Mutating a minibinder against a Hyalomma excavatum protein

The target is a putative serine proteinase inhibitor from Hyalomma excavatum.

Target sequence: MARDVITLIASYTLMTLVLTEQRAANVNGNTDSKPTCETPVGELDGDPETTDNDLRYIYNGKNCTSVLVKPERFNETYPDRISCIKECSQGQDTTSCTNRPPDACSKDKGQDEDPNTCENLFGDGGPYVAYYYNATLGVCKEYCVCEDPEDRNEQTNFFNLDEFCDYRCRGYKEFKEAQAVQIETSAS

Starting binder sequence: MEKKDKKLQKLIDSIAESYGISDPREAKAIIIIIWKEYVENKEDYDSLPSEKRQIIIILEEYFKSKKK

Backbone model:
Amino acid sequence: MARDVITLIASYTLMTLVLTEQRAANVNGNTDSKPTCETPVGELDGDPETTDNDLRYIYNGKNCTSVLVKPERFNETYPDRISCIKECSQGQDTTSCTNRPPDACSKDKGQDEDPNTCENLFGDGGPYVAYYYNATLGVCKEYCVCEDPEDRNEQTNFFNLDEFCDYRCRGYKEFKEAQAVQIETSAS
Amino acid sequence: MEKKDKKLQKLIDSIAESYGISDPREAKAIIIIIWKEYVENKEDYDSLPSEKRQIIIILEEYFKSKKK
């Protein structure tokens, strides 16, 4: 009885995932919204306290950027940054997701070291947790740093909060993997 | 732009500059999501990173003033 319930739940979850991927691809590919690389008109979001706004992507005339969007307007927006870049802004810089992050506090620690050792070494003004995107793993990683980078810009792989890292770089690994497969197939 | 929105706008602009975000609406969207998750998950304010606590304070003040 418990085994049968688990089997049904697993099957339903897999079916839902398949439908979700098909729906996302269909929304991007065949909605006749192409080329709708114009900023949508009117208020995209609802009251943040009462509306289930989600973070979606639009082309703002220069770059793909994230905005909050109420559910009834999702169809006018892209579900992720990569989808928007592919459609509207293929030259948009994504090197903040691949550049080497600033050094950790310990000069003997590389960016691939286990980041969970950020203890308060000094008691005050000591190292603090920051984040970088690890493109090999496809996730934001925390690590211990002593200071913010001096010449921080749009290409810097460094974030004080994990949410900024995630929204900046989510989907990047999958995009590069798909791109690499296409190049390999073409070179045959 | 109403005068009561200036504190939130300064936070948004400061964050956009710090993270190299060219469109301040992206920074606004992210900090609102941070606040929404804080409320929904009933997170402990005192356990949050200093920068996130600052975001929460400013957004709670902003939304409180909008209700009145």
């Amino acid at each position: 009885m418990a085994r049968d319930v688990i089997t049904l739940i697993a099957s339903y979850t897999l079916m839902t995932l398949v439908l979700t991927e098909q729906r996302a691809a269909n929304v991007n590919g065949n909605t006749d919204s192409k080329p709708t690389c114009e900023t949508p008109v009117g208020e995209l979001d609802g009251d943040p306290e009462t509306t289930d706004n989600d973070l979606r992507y639009i082309y703002n005339g220069k770059n793909c950027t994230s905005v909050l969007v109420k559910p009834e307007r999702f169809n006018e927006t892209y579900p992720d940054r990569i989808s928007c870049i592919k459609e509207c802004s293929q030259g948009q810089d994504t090197t903040s997701c691949t550049n080497r992050p600033p050094d950790a506090c310990s000069k003997d620690k590389g960016q691939d070291e286990d980041p969970n050792t950020c203890e308060n070494l000094f008691g005050d003004g000591g190292p603090y947790v920051a984040y970088y995107y690890n493109a090999t793993l496809g996730v934001c990683k925390e690590y211990c740093v002593c200071e913010d980078p001096e010449d921080r810009n749009e290409q810097t792989n460094f974030f004080n909060l994990d949410e900024f890292c995630d929204y900046r770089c989510r989907g990047y690994k999958e995009f590069k993997e798909a791109q690499a497969v296409q190049i390999e197939t073409s070179a045959s | 732009m109403e005068k009561k929105d200036k504190k939130l706008q300064k936070l948004i602009d400061s964050i956009a500059e710090s993270y190299g975000i060219s469109d301040p609406r992206e920074a606004k969207a992210i900090i609102i999501i941070i606040w929404k998750e804080y409320v929904e998950n009933k997170e402990d304010y005192d356990s949050l990173p200093s920068e996130k606590r600052q975001i929460i304070i400013i957004l709670e003040e902003y939304f409180k003033s909008k209700k009145k």

However plausible they seem, the structures and binding effects described here are computed predictions, not measurements.

1. Q: What does K28L, in the binder's second helix, do to the starting design? A: The mutant is predicted to bind far more weakly. K28 has no steady partner on the target, yet with leucine there the binder cannot be placed reliably. The contacts do not explain why removing this charge costs so much. The starting design remains the baseline.

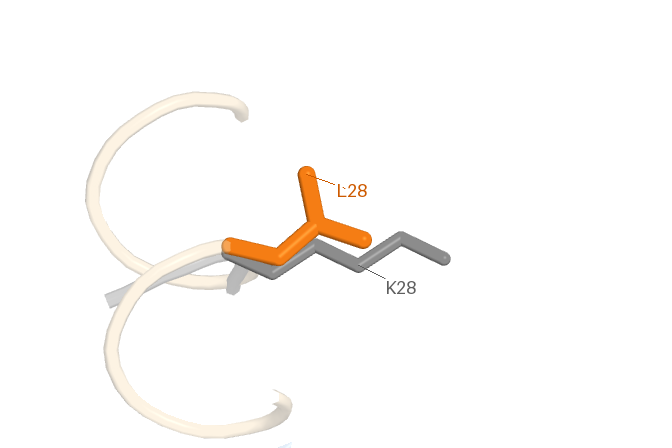
K28L overlaid on the baseline, with the old side chain gray and the new one orange; target residues, blue in close-ups, are too distant to appear. Throughout, dashed lines are the polar contacts of just the one model drawn; the text counts only contacts that most of the models share.

2. Q: How does the polar replacement I15Q fare in the first helix? A: It ranks higher and becomes the baseline. Glutamine rests against target F164 just as isoleucine does, so this contact does not require a wholly nonpolar side chain. Elsewhere, binder K28 and K52 gain salt bridges to target D45 and D162, respectively, which may contribute to the improvement.

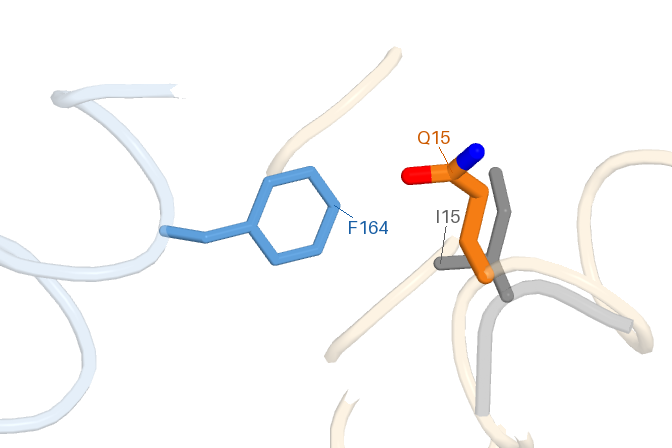
I15Q beside target F164.

3. Q: What happens when G20N adds a side chain to the loop after the first helix? A: Predicted binding is much weaker. Glycine only grazes target N153, E154 and R168, whereas asparagine packs against N153, and binder W35 loses contact with target P48. The loop may need a backbone shape that glycine adopts more easily.

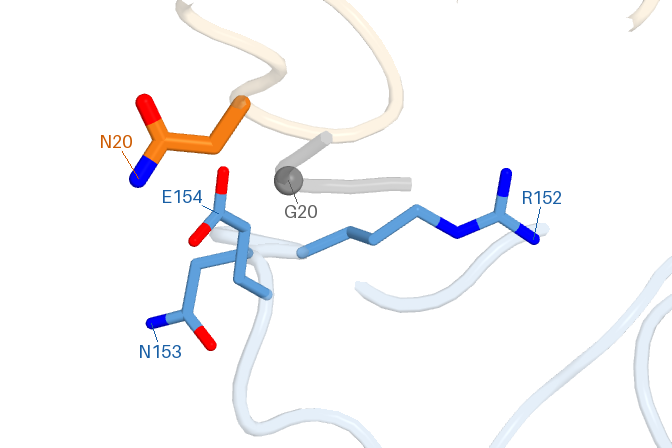
G20N with target R152, N153 and E154.

4. Q: What comes of shortening an acidic side chain in the second helix with E26D? A: The mutant ranks about level, and the baseline stays. Glutamate hydrogen-bonds to target T65 and forms a salt bridge with target R168. Aspartate instead sits against target T65 and S66, hydrogen-bonding to the latter. One polar arrangement appears able to stand in for the other.

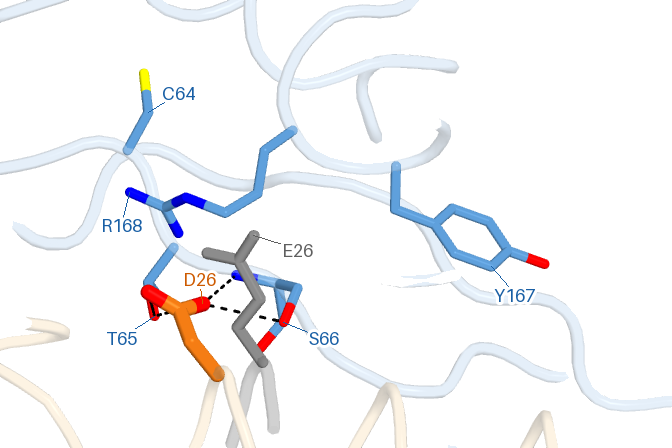
E26D with target T65, S66 and R168.

5. Q: And what about E26A at the same position? A: This is computed to be highly unfavorable, and no dependable bound arrangement emerges. Alanine can supply neither the hydrogen bond to target T65 nor the salt bridge to target R168. Taken with the aspartate result, this suggests that having an acidic group matters more than its exact reach.

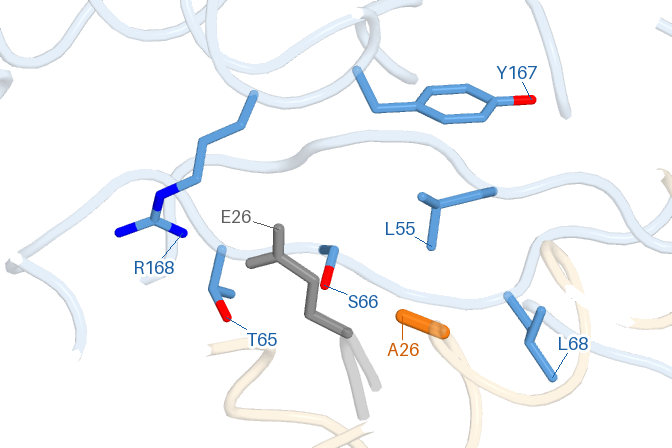
E26A with nearby target residues, including T65, S66 and R168.

6. Q: How do S18K in the first helix and I33E in the second perform together? A: The pair is expected to help, and both enter the baseline. Binder K18 keeps the backbone hydrogen bond to target R152 and adds packing against N160. Binder E33 retains contact with target Y167 and lies against L55 in place of L68, plausibly using the nonpolar stem of glutamate. Neither mutation can be credited alone.

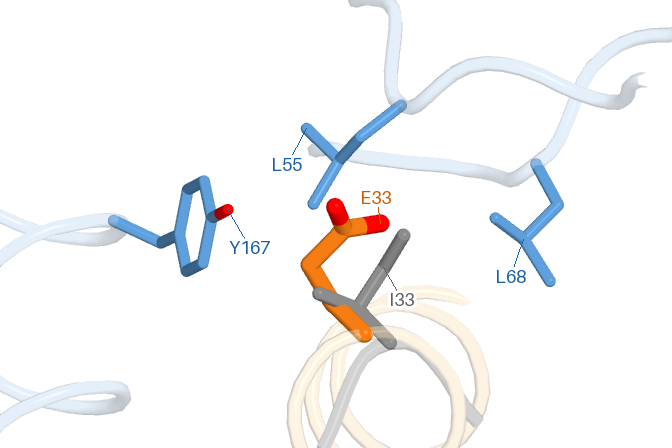
I33E with target L55, L68 and Y167.

7. Q: What follows from K18R together with K67L, near the binder's C-terminus? A: The mutant ranks far lower. Arginine at binder position 18 keeps neither the backbone bond to target R152 nor the contact with N160, and the binder shifts on the target. Position 67 has no lasting contact before or after. The lost interactions cast suspicion on K18R, but the pairing leaves the cause open.

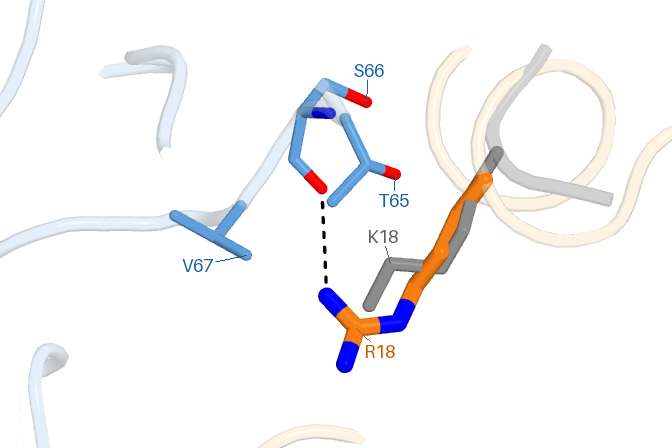
K18R with target T65, S66 and V67, the baseline binder overlaid on the mutant complex.

8. Q: What is the effect of D5E and Y19N, both in the first helix? A: This mutant is predicted to bind more tightly, and both mutations carry forward. Binder position 5 makes no steady contact in either form. At 19, asparagine gives up tyrosine's contacts with target R152, F159 and L161, but still touches F164 and hydrogen-bonds to both the backbone and side chain of N160. Binder Q15 also gains a hydrogen bond to target N160, and binder G20 pairs backbone to backbone with target E154. The smaller residue may let this region settle closer, although its effect is not separated from that of D5E.

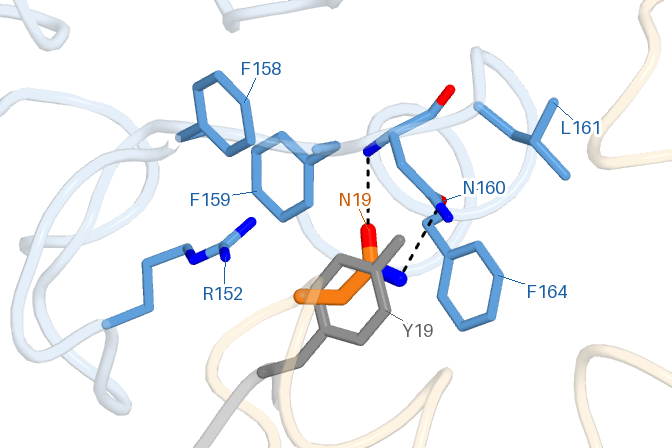
Y19N with target R152, F158, F159, N160, L161 and F164.

9. Q: Where does the design stand with S22D in the first loop and E37A in the second helix? A: Predicted binding is about the same, so neither is kept. Binder D22 preserves the backbone bond to target E154, but replaces serine's side-chain hydrogen bond with a meeting of like charges. Binder A37 removes a similar repulsion near target E163 while losing a hydrogen bond to Y167. Gains and losses may cancel.

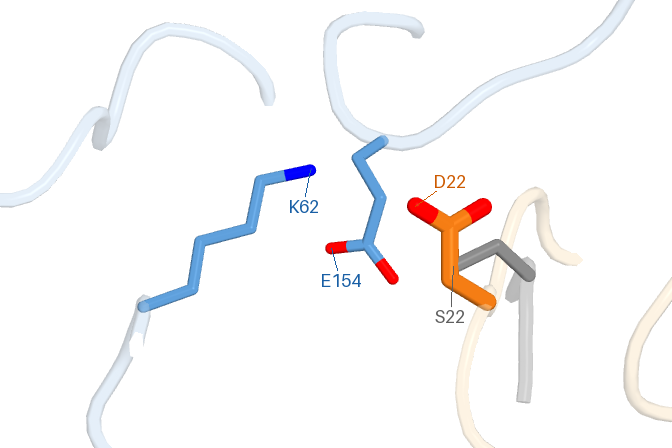
S22D with target K62 and E154.

10. Q: What do the charge reversals E17K, in the first helix, and E37R bring? A: The ranking hardly moves, and the baseline holds. Binder position 17 only brushes target R152 with either charge. Binder R37 forms salt bridges with target E163 and D166, but loses the hydrogen bond to Y167 and approaches the positive R170. On a patch of mixed charge, either sign seems to meet both a partner and an opponent.

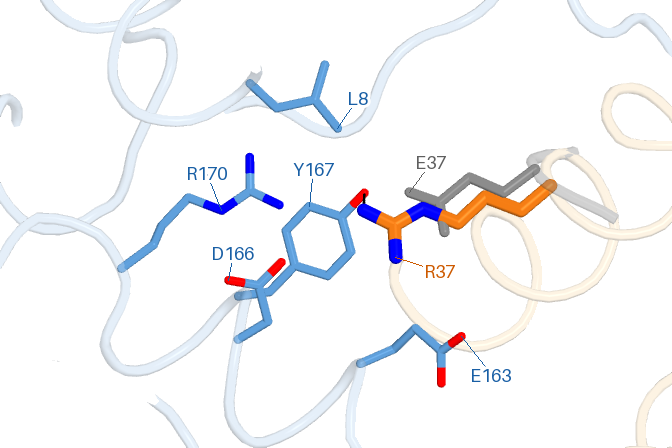
E37R with target E163, D166, Y167 and R170.

11. Q: How does E26Q fare alongside E51Y in the third helix? A: The combination is expected to hurt badly, and the binder's placement becomes uncertain. Glutamine lacks the charge that pairs binder E26 with target R168. Tyrosine puts a bulky ring where binder E51 hydrogen-bonds to target N160 and leans on L161. Either change could be responsible.

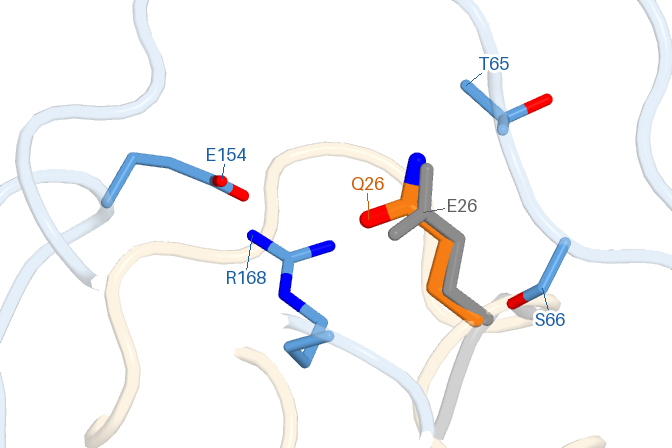
E26Q overlaid on the baseline complex, with target T65, S66, E154 and R168.

12. Q: What if E26A is paired with E33R? A: The mutant is predicted to bind more weakly. Binder A26 touches target L55 instead of T65 and R168. Binder R33 turns a repulsion with target D54 into a salt bridge, but gives up packing against L55 and Y167 and a hydrogen bond to the L55 backbone. The binder shifts, and the new charge pair apparently cannot make up for what is lost.

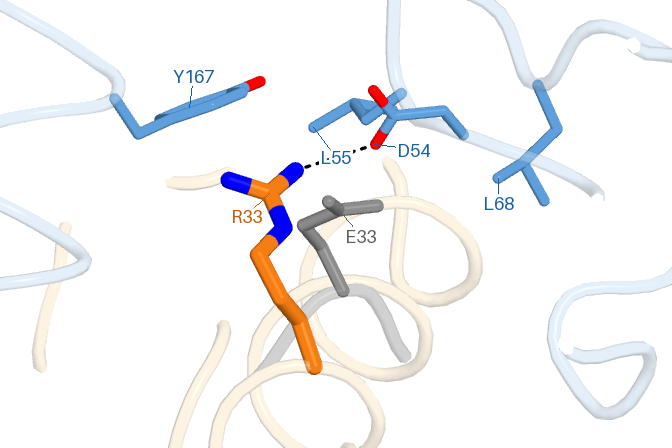
E33R with target D54, L55, L68 and Y167.

13. Q: What does D23Y do in the loop leading into the second helix? A: It is computed to be strongly unfavorable, leaving no trustworthy model of the complex. Binder D23 makes only glancing contact with target E154, so direct contacts explain little. Aspartate often stabilizes the start of a helix, a role that tyrosine might fill poorly here.

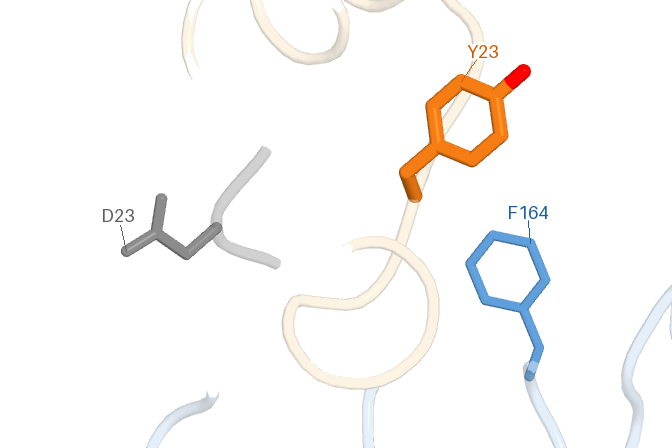
D23Y overlaid on the baseline complex, with target F164.

14. Q: What results from E26R with F63T in the third helix? A: Predicted binding is far weaker, with no reliable position for the binder. Arginine would bring a positive charge toward target R168, the salt-bridge partner of binder E26. Threonine removes the ring that lies against target P48 and E49. Both are plausible costs, and their shares are unknown.

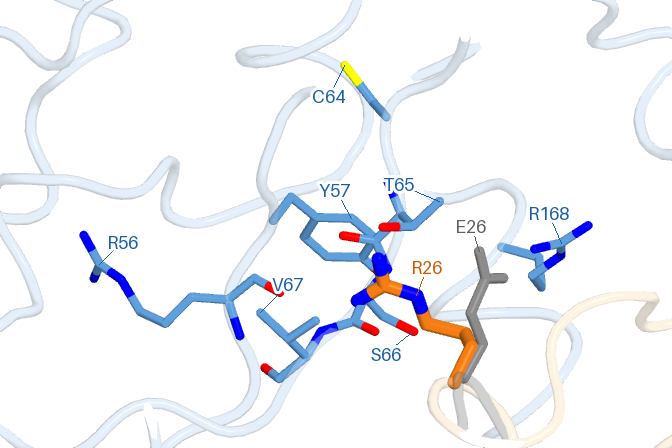
E26R overlaid on the baseline complex, with target residues including T65, S66 and R168.

15. Q: How do K18H and E26P compare with the baseline? A: Together they rank much lower. Binder H18 packs against and hydrogen-bonds to target R152, but binder P26 merely skims target L68, leaving T65 and R168 behind. The binder moves, and its A29 and I32 lose their respective contacts with target V67 and L68. Proline removes the acid and may also distort the helix, though histidine could share the blame.

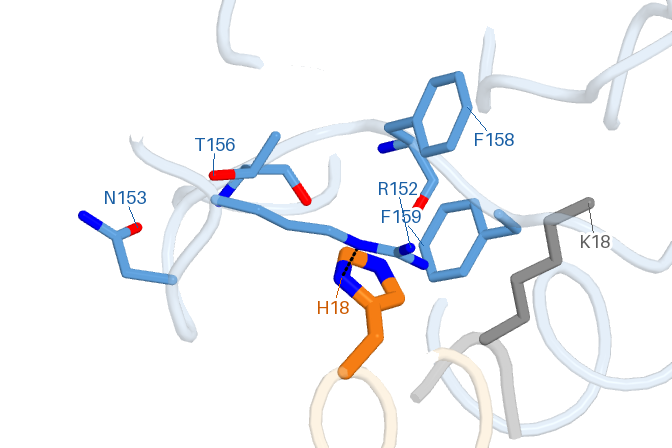
K18H with target residues including R152, N153 and F159, the baseline binder overlaid on the mutant complex.

16. Q: What about W35E in the second helix combined with E51P in the third? A: The mutant is predicted to bind much more weakly and cannot be positioned with confidence. Glutamate replaces a broad ring resting on target E49 and T51, and could repel E49. Proline cannot reproduce the side-chain hydrogen bond from binder E51 to target N160, and it restricts the backbone. The two effects cannot be told apart.

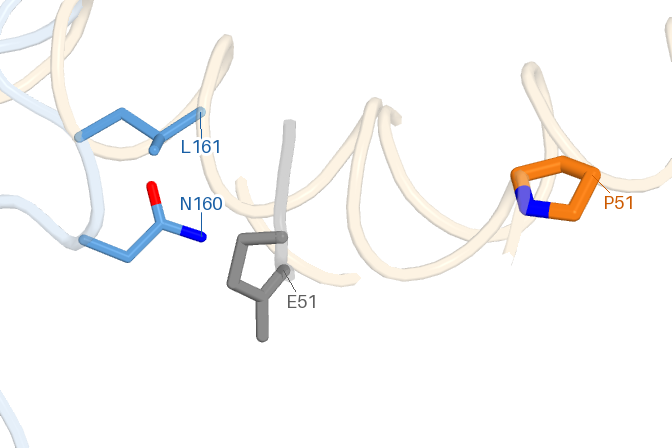
E51P overlaid on the baseline complex, with target N160 and L161.

17. Q: What happens when I30V trims a nonpolar side chain in the second helix? A: The change is computed to be roughly neutral and is not adopted. Valine still packs against target F164 and Y167, and touches E163 in place of L55. Keeping a branched hydrophobic group against these rings seems to be enough.

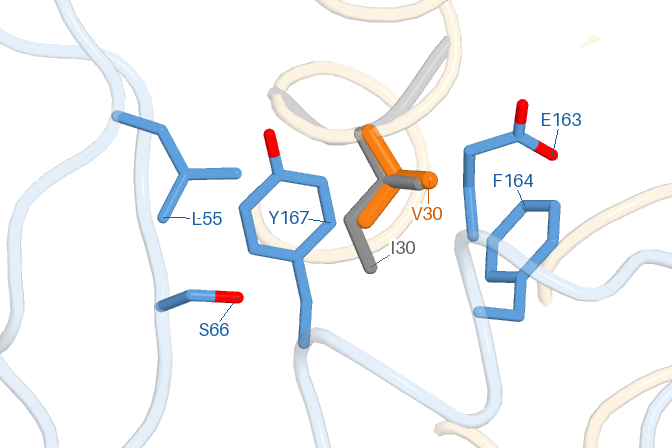
I30V with target L55, E163, F164 and Y167, the baseline binder overlaid on the mutant complex.

18. Q: What does removing a charge from the first helix with E17Q do? A: Predicted binding is essentially unchanged, and the baseline stands. Glutamine, like glutamate, scarcely reaches target R152. Along with the earlier mutant containing E17K, this suggests that charge matters little at this peripheral position.

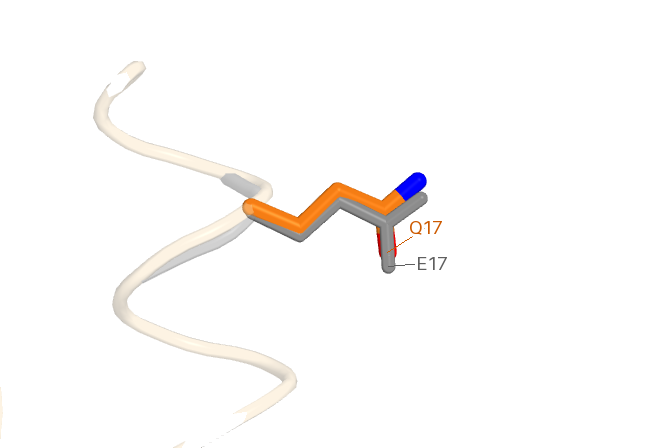
E17Q, with no target residue near enough to be drawn.

The best design overall is mutant 8, which carries D5E, I15Q, S18K, Y19N and I33E. It ranks far higher than the starting design, and its interface is predicted with confidence.

Final binder sequence: MEKKEKKLQKLIDSQAEKNGISDPREAKAIIIEIWKEYVENKEDYDSLPSEKRQIIIILEEYFKSKKK

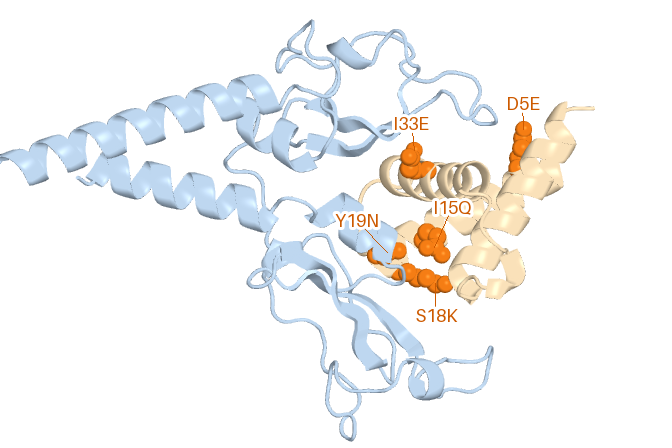
The final complex, with the target pale blue, the binder pale orange and side chains that differ from the start shown as orange spheres.

What does this target want from a binder? The predictions favor nonpolar side chains along the second helix: binder A29 and I32 against target L68, and binder I30 and I31 against target F164, with I30 also reaching L55 and Y167. Valine is tolerated at position 30. Binder W35 and F63 add aromatic packing around target E49, although each is replaced only alongside another mutation.

Around this core, the predictions favor polar contacts. The amides of binder Q15 and N19 and the acid of E51 meet target N160, while binder G20 and S22 hold target E154. Binder K18 and E33, favorable as a pair, engage target R152 and L55, respectively, and binder K52 pairs with target E163. Binder position 26 appears to need an acid: glutamate and aspartate rank alike, and every mutant with anything else there ranks lower.

The predictions argue against asparagine at binder position 20, tyrosine at 23 and leucine at 28, even though the original residues make little or no direct contact. They also disfavor the combinations containing K18R or a proline in a helix, and they give no reason to trade existing packing and hydrogen bonds for a new salt bridge.